Researcher: A tyrosine followed by three aspartates marks one loop of this site on a DUF3052 domain-containing protein from Actinomycetes. The binder is a nanobody, numbered sequentially rather than by an antibody scheme.

Target: MSATAGQAQSERSLAERLGFKASQVVQEIGYDDDCDEELRRSIEAVIGGELVDEDYEDVVDVVVLWWRDEDGDLVDGLVEARTSLADGGHIWLLTPKVGREGHVEPSDIGESAPTAGLSQTSSMSAAQDWSGTRLVAPKVRR

Starting binder: DVQLVESGGGLVQPGGSLRLSCAASESLRSISRMAWYRQGPGEQRELVAVIISRGIINYADSVKGRFTISRDNAKNMVYLLMSNLRPEDTAVYYCNRRERTPWGQGTQVTVSS

Predicted complex (target, then binder):
């Protein structure tokens, strides 16, 4: 407790590794008791505010979608997650890792994302039990 | 542990309506998936409707267009509005989150002339 500069926190917080930025509006969908509370707090610390929930009715910069295989058709979840997303925004799709209850196969993500009009830009471990897949909408000018 | 209590069942004529309620002992803001299941005589329990948070809703084909699932997170309630009921809808109805036992006692719906 004597020196905060040398703590494991300098190993980059979970939210910093996922690219969250100060002042972003981040919507959370699919929160439940299996979610990683440390990641949630890390995101809130970086953006300087609370995650907004599914009742938030304005545009958001990022959507965090917690999704388990038993939650249904991933395409439907991704379409819903896009609903409030600002142009240039992205989705962090968080899914249980292999071996965990509710694991989502990478091939299912690869099939569902294009169907929902999204492209995967990266994939990484988001938390101990959760994989993260970053998804963006293609640029559309009309 | 979340306790879920079903209510609102009863005897109704074909074509009638009922509204089932599921009261949760803890805040629904921390429970993303809530679902209604039913079990008819001699049958396995089957999923009827699911709501993931407020915006993602799925129905079994047999009830699509007749049943509406909804949730009121402020009141810790989940509802199933059943319309145009048929004898085949006769069952004990249960709510649950992710089939995480234990199941409640359920509420009986009987559709009969």
């Amino acid at each position: 407790m004597s020196a905060t500069a040398g703590q494991a926190q300098s190993e980059r917080s979970l939210a910093e590794r996922l690219g969250f930025k100060a002042s972003q509006v981040v919507q959370e969908i699919g929160y439940d008791d299996d979610c990683d509370e440390e990641l949630r707090r890390s995101i809130e610390a970086v953006i300087g505010g609370e995650l907004v929930d599914e009742d938030y009715e304005d545009v958001v910069d990022v959507v965090v979608l917690w999704w388990r295989d038993e939650d249904g058709d991933l395409v439907d979840g991704l379409v819903e997650a896009r609903t409030s997303l600002a142009d240039g925004g992205h989705i962090w799709l968080l899914t249980p890792k292999v071996g965990r209850e509710g694991h989502v196969e990478p091939s299912d993500i690869g099939e569902s994302a294009p169907t929902a009009g999204l492209s995967q830009t990266s994939s990484m471990s988001a938390a101990q039990d959760w994989s993260g897949t970053r998804l963006v909408a293609p640029k559309v000018r009309r | 542990d979340v306790q879920l209590v079903e209510s609102g069942g009863g005897l109704v004529q074909p074509g009638g309506s009922l509204r089932l309620s599921c009261a949760a002992s803890e805040s629904l803001r921390s429970i993303s998936r809530m679902a209604w299941y039913r079990q008819g005589p001699g049958e396995q329990r089957e999923l009827v409707a699911v709501i993931i948070s407020r915006g993602i809703i799925n129905y079994a084909d047999s009830v699509k267009g007749r049943f509406t699932i909804s949730r009121d997170n402020a009141k810790n309630m989940v509802y199933l509005l059943m319309s145009n009921l048929r004898p085949e809808d006769t069952a004990v109805y249960y709510c649950n989150r992710r089939e995480r036992t234990p199941w409640g006692q359920g509420t009986q719906v009987t559709v009969s002339s």

Modeller: Every structure and effect we discuss is computed, and none is measured.

Researcher: In CDR3, the binder's R100 forms a salt bridge with target D33. What does R100->G do?

Modeller: The mutant is a poorer predicted binder than the starting design, and its placement is uncertain. Glycine probably costs both a charge pair and some loop rigidity.

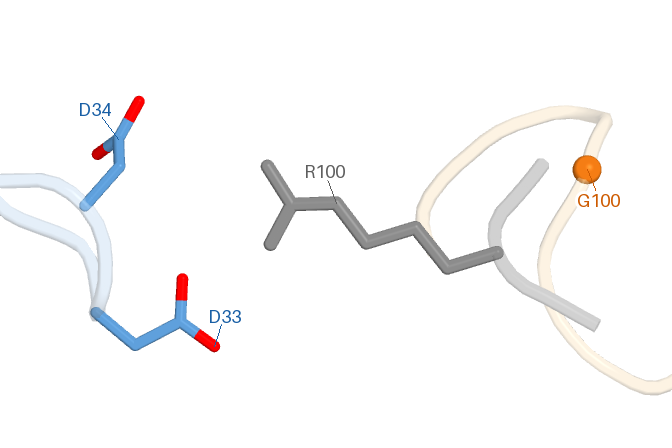
R100->G is overlaid on the earlier pose near D33 and D34, with the old side chain gray, the new one orange and target residues blue. These views use one predicted model apiece and draw its polar contacts as dashes; the description keeps to bonds found in a majority of the models.

Researcher: The binder's S53, in CDR2, rests against target E54. What about S53->H?

Modeller: It comes out behind in the prediction, with no reliable pose. An imidazole ring may need more room than this spot offers.

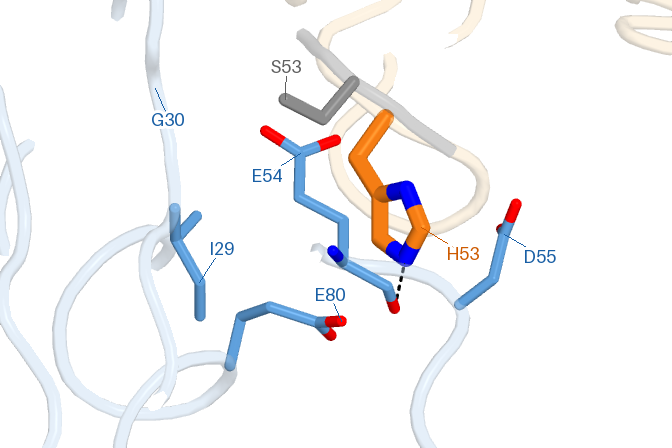
S53->H is shown with target I29, G30, E54, D55 and E80.

Researcher: Take R33->K in CDR1 with R98->N in CDR3. Binder R33 grazes target D32, E70 and D71, while R98 makes salt bridges to those acids and lies against target R68, a like charge.

Modeller: This mutant is expected to be a weaker binder, and its pose is unsettled. Losing R98's charge is a plausible cause, but the two mutations cannot be separated.

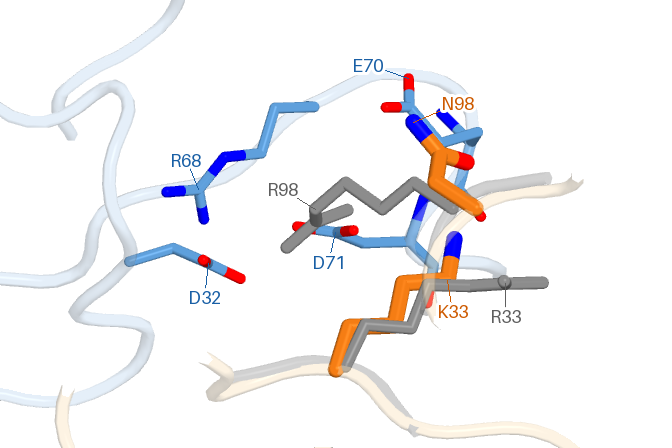
R33->K and R98->N are overlaid on the earlier pose beside target D32, R68, E70 and D71.

Researcher: In CDR2, binder I52 sits against target D71, and G55 just brushes target E80. How do I52->V and G55->R fare together?

Modeller: They give a better predicted binder, which becomes the running best. V52 keeps the D71 contact and R55 gains a salt bridge with E80, though binder S53 eases away from target E54. The new charge pair seems helpful, but the trimmed side chain could contribute too.

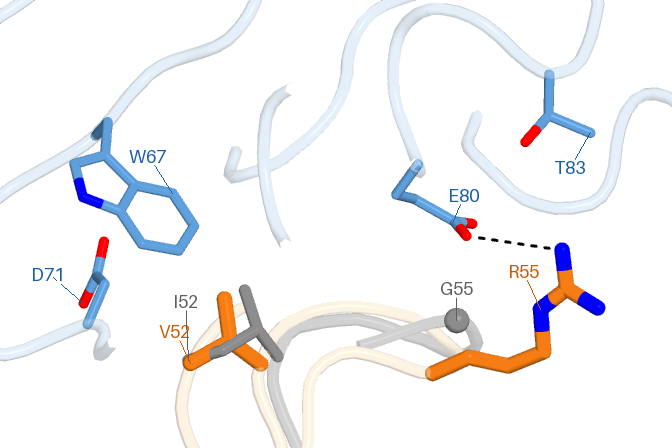
I52->V and G55->R appear with target W67, D71, E80 and T83.

Researcher: Binder S53 now only skims target I29, G30 and E54. And with S53->A?

Modeller: The mutant comes out ahead in the prediction, so the alanine carries forward. It has the same faint contacts, while binder R55 settles against target E80. Given the histidine result, I infer that a small side chain suits this spot and the hydroxyl is dispensable.

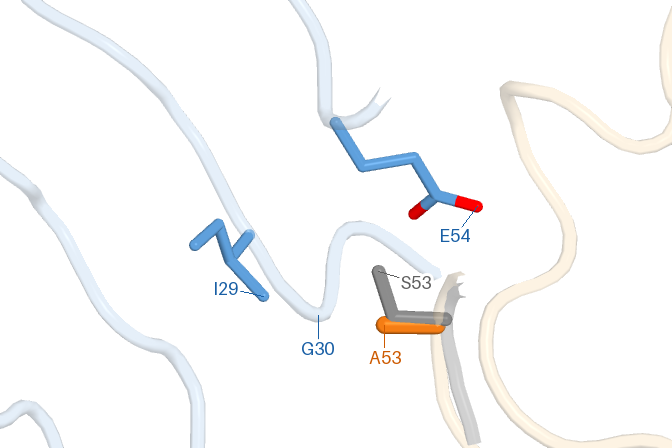
S53->A is shown beside target I29, G30 and E54.

Researcher: In CDR1, binder R29 forms salt bridges with target D53 and D55. What follows from R29->G?

Modeller: Expect a weaker binder than the running best. Glycine hardly reaches target D53, E54 and D55. Binder S32 also loses its packing against target D32, and binder N73 its hydrogen bond to E54. The arginine probably helps hold the loop over these acids.

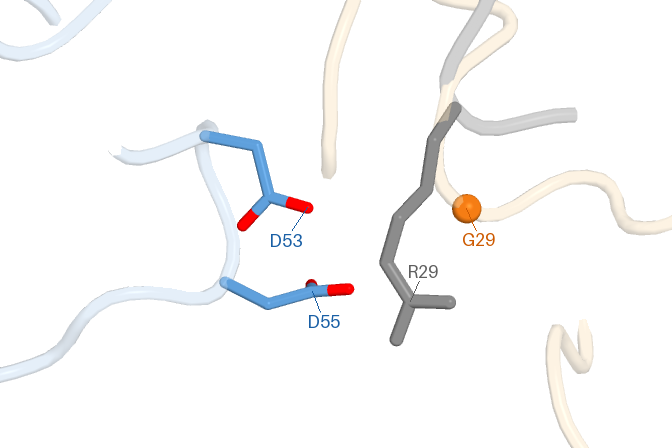
R29->G is drawn with target D53 and D55.

Researcher: Consider S30->N in CDR1 plus R54->P in CDR2. Binder S30 leans on target Y31, and R54 now pairs with target E57.

Modeller: That combination is a poorer predicted binder. N30 still meets Y31, while P54 lies against target I29 and E80 with no salt bridge. Proline removes a charge and constrains the backbone, making it the likelier culprit, though neither mutation is isolated.

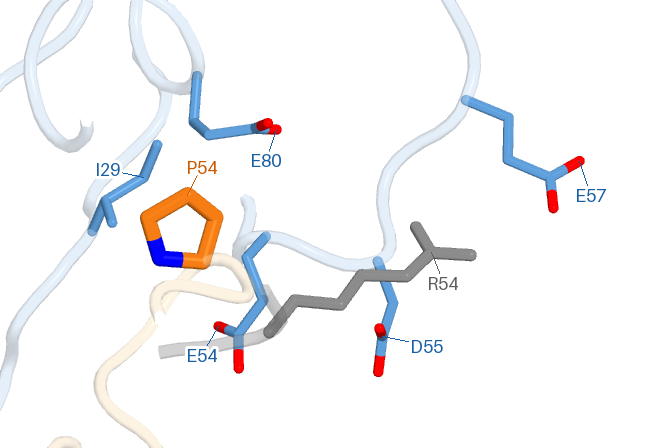
R54->P is shown among target I29, E54, D55, E57 and E80.

Researcher: What about R29->A with V52->D? Binder R29 pairs with target D53 and D55, and V52 touches target D71.

Modeller: The mutant comes out far behind in the prediction, with no dependable pose. It gives up the arginine and puts an acid where it would face D71. Lost attraction and added repulsion may both count.

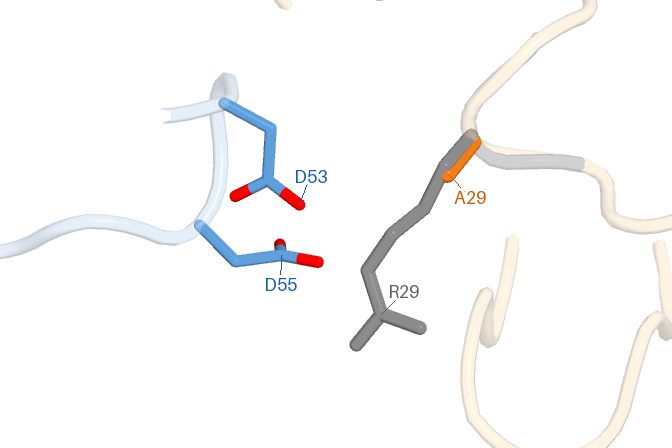
R29->A is overlaid on the earlier pose next to target D53 and D55.

Researcher: Binder R55 lies along target E80 and forms a salt bridge with it. How does R55->D compare?

Modeller: It is expected to be a much weaker binder. The aspartate puts negative charge close to E80. Binder A53 gains contact with target E54, but the binder's R29, S32 and N73 lose links to target D53, D32 and E54, respectively. Repulsion at one position seems to disturb the wider interface.

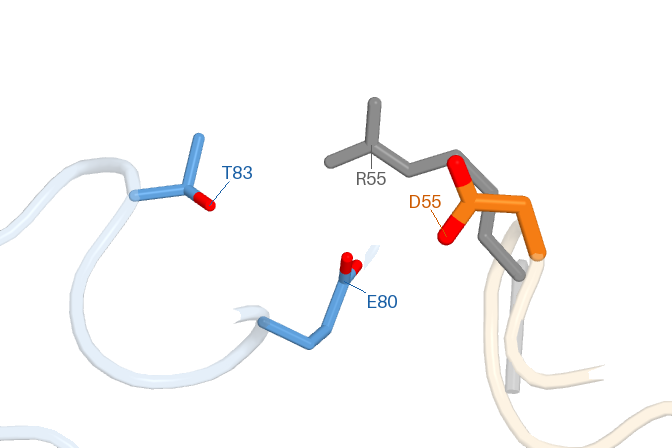
R55->D appears with target E80 and T83.

Researcher: V52->I and A53->S restore two starting residues. Binder V52 contacts target D71, and A53 lightly touches target I29, G30 and E54.

Modeller: The result is a far poorer predicted binder. I52 meets target W67 as well as D71, S53 presses on E54, and binder R98 contacts target R68, while binder S32 loses its packing against target D32. More contact need not mean a better fit: the larger pair may shift how CDR2 sits.

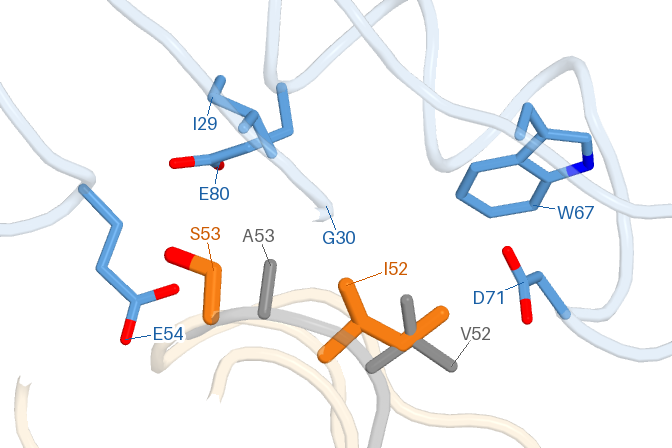
V52->I and A53->S are shown with target I29, G30, E54, W67, D71 and E80.

Researcher: Binder S30 rests on target Y31. What does S30->T change?

Modeller: The mutant comes out about level in the prediction, so the running best keeps serine. Threonine meets Y31 too, and its extra methyl group apparently matters little.

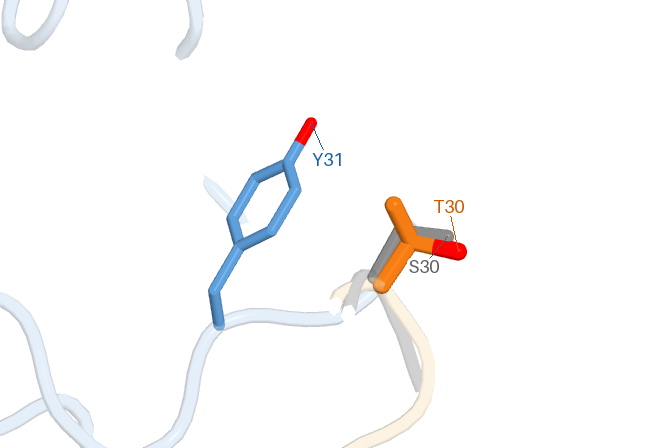
S30->T is drawn beside target Y31.

Researcher: Suppose we combine R54->Y and R55->L. These binder arginines form salt bridges with target E57 and E80, respectively.

Modeller: That mutant falls far behind in the prediction. Y54 finds no lasting contact and L55 only grazes E80. CDR1 rearranges, with binder S32 trading target D32 for G30 and Y31, and binder R33 pairing with target D71. Those gains apparently cannot offset removing positive charge from CDR2.

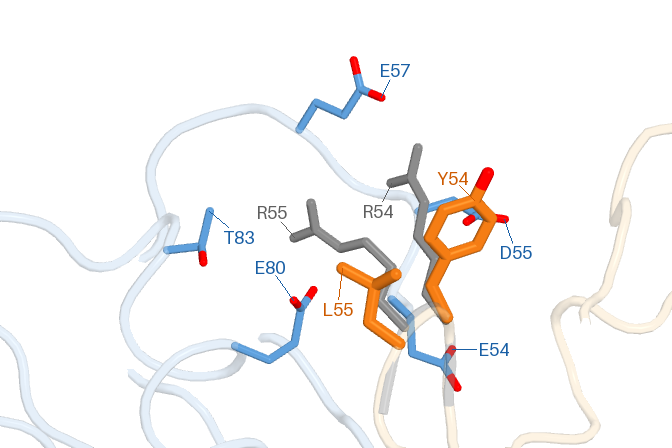
R54->Y and R55->L appear among target E54, D55, E57, E80 and T83.

Researcher: In CDR3, neither E99 nor T101 of the binder touches the target consistently. What of E99->K with T101->V?

Modeller: This is expected to be a stronger binder, and both mutations join the running best. K99 lies against target D33, with a backbone hydrogen bond, while V101 stays clear of the target. Binder R98 gains contact with target R68, and binder R55 and I56 loosen against target E80. Reversing a negative charge near the aspartates is the likely benefit, though valine may play a part.

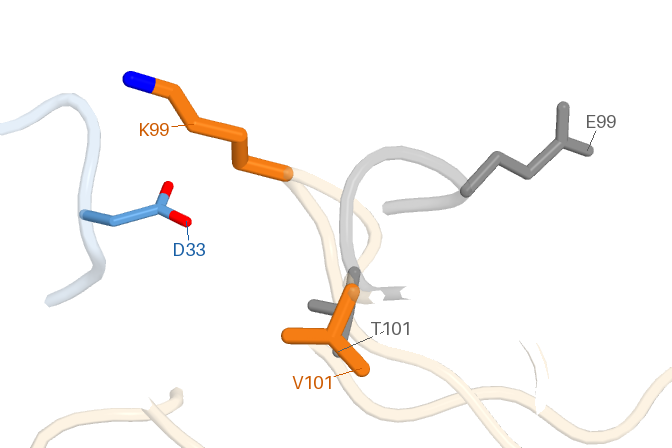
E99->K and T101->V are shown near target D33, with the old binder overlaid on the new pose.

Researcher: Binder S32, in CDR1, nestles against target G30 and D32, with backbone hydrogen bonds to Y31 and D32. How does S32->R do?

Modeller: It is a much poorer predicted binder, with no trustworthy placement. The charge should suit the nearby acids, but arginine is probably too bulky where the two backbones approach so closely.

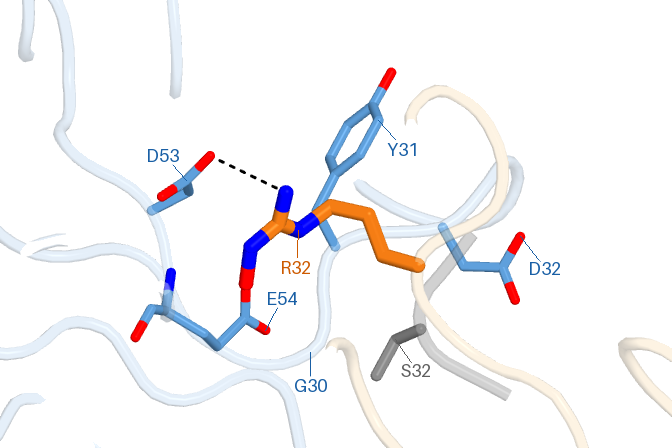
S32->R is shown with target G30, Y31, D32, D53 and E54.

Researcher: Binder I57, in CDR2, has no regular contact with the target. What about I57->T?

Modeller: The mutant comes out ahead in the prediction and becomes the running best. T57 only brushes target D71 and G72. In CDR1, binder S32 turns from target D32 toward G30 and Y31, and binder R33 makes a backbone hydrogen bond with Y31. Binder S30 leaves Y31, and R29 loses its salt bridge to target D53. The threonine's own contacts don't explain the gain.

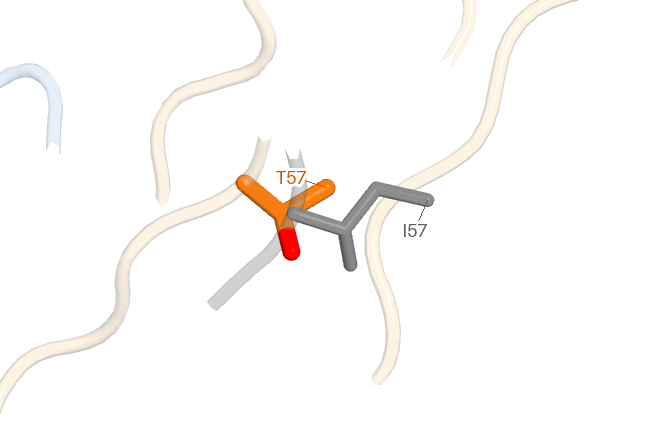
I57->T is shown with no target residue close enough to draw.

Researcher: Binder S32 now sits against target G30 and Y31, hydrogen bonding to the G30 backbone and to target E54. What does S32->R do in this setting?

Modeller: It is expected to be a far weaker binder, and the pose is again uncertain. A snug, polar spot likely suits serine in either arrangement.

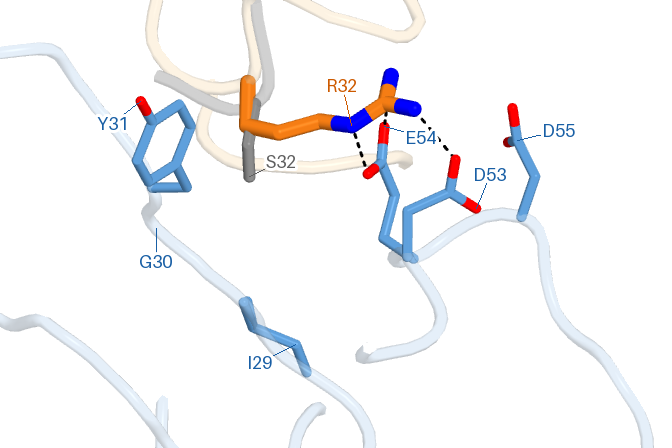
S32->R appears with target I29, G30, Y31, D53, E54 and D55.

Researcher: Which design is best overall?

Modeller: The one carrying I52->V, S53->A, G55->R, I57->T, E99->K and T101->V. It is a far better predicted binder than the start, with a confidently modelled interface.

Final binder: DVQLVESGGGLVQPGGSLRLSCAASESLRSISRMAWYRQGPGEQRELVAVIVARRITNYADSVKGRFTISRDNAKNMVYLLMSNLRPEDTAVYYCNRRKRVPWGQGTQVTVSS

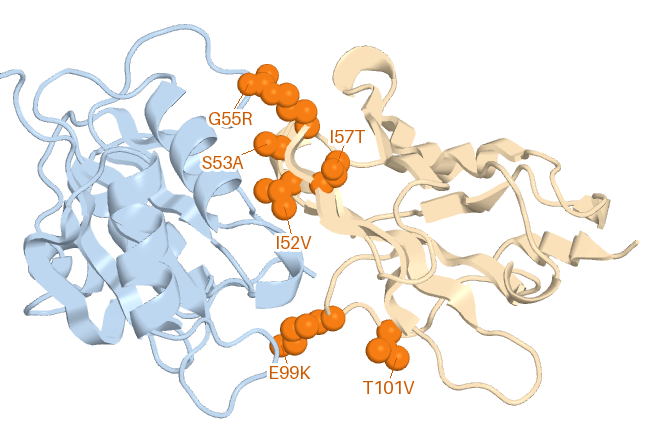
The final complex has the target in pale blue, the binder in pale orange and the side chains that differ from the start as orange spheres.

Researcher: So what does this target want from a binder?

Modeller: The predictions favor positive charge facing its acids. Binder R33 pairs with target D32, E70 and D71, and R97 with D32. Binder R98 pairs with target D34 and E70, while K99 and R100 make backbone hydrogen bonds with D33. In CDR2, R54 pairs with target D55 and R55 with E80. Removing binder R29 is unfavorable in earlier designs, but it ends up near target R40 without a salt bridge, so its role is less certain.

Between these charges, the predictions favor a compact fit: binder S32 against target G30 and Y31, A53 against E54, and V52, alongside I56, against W67. Binder position 30 accepts serine or threonine, and threonine is preferred to isoleucine at 57. The predictions argue against bulk at binder positions 32 and 53, an acid at 55 and probably 52, and stripping arginines from CDR2 or CDR3.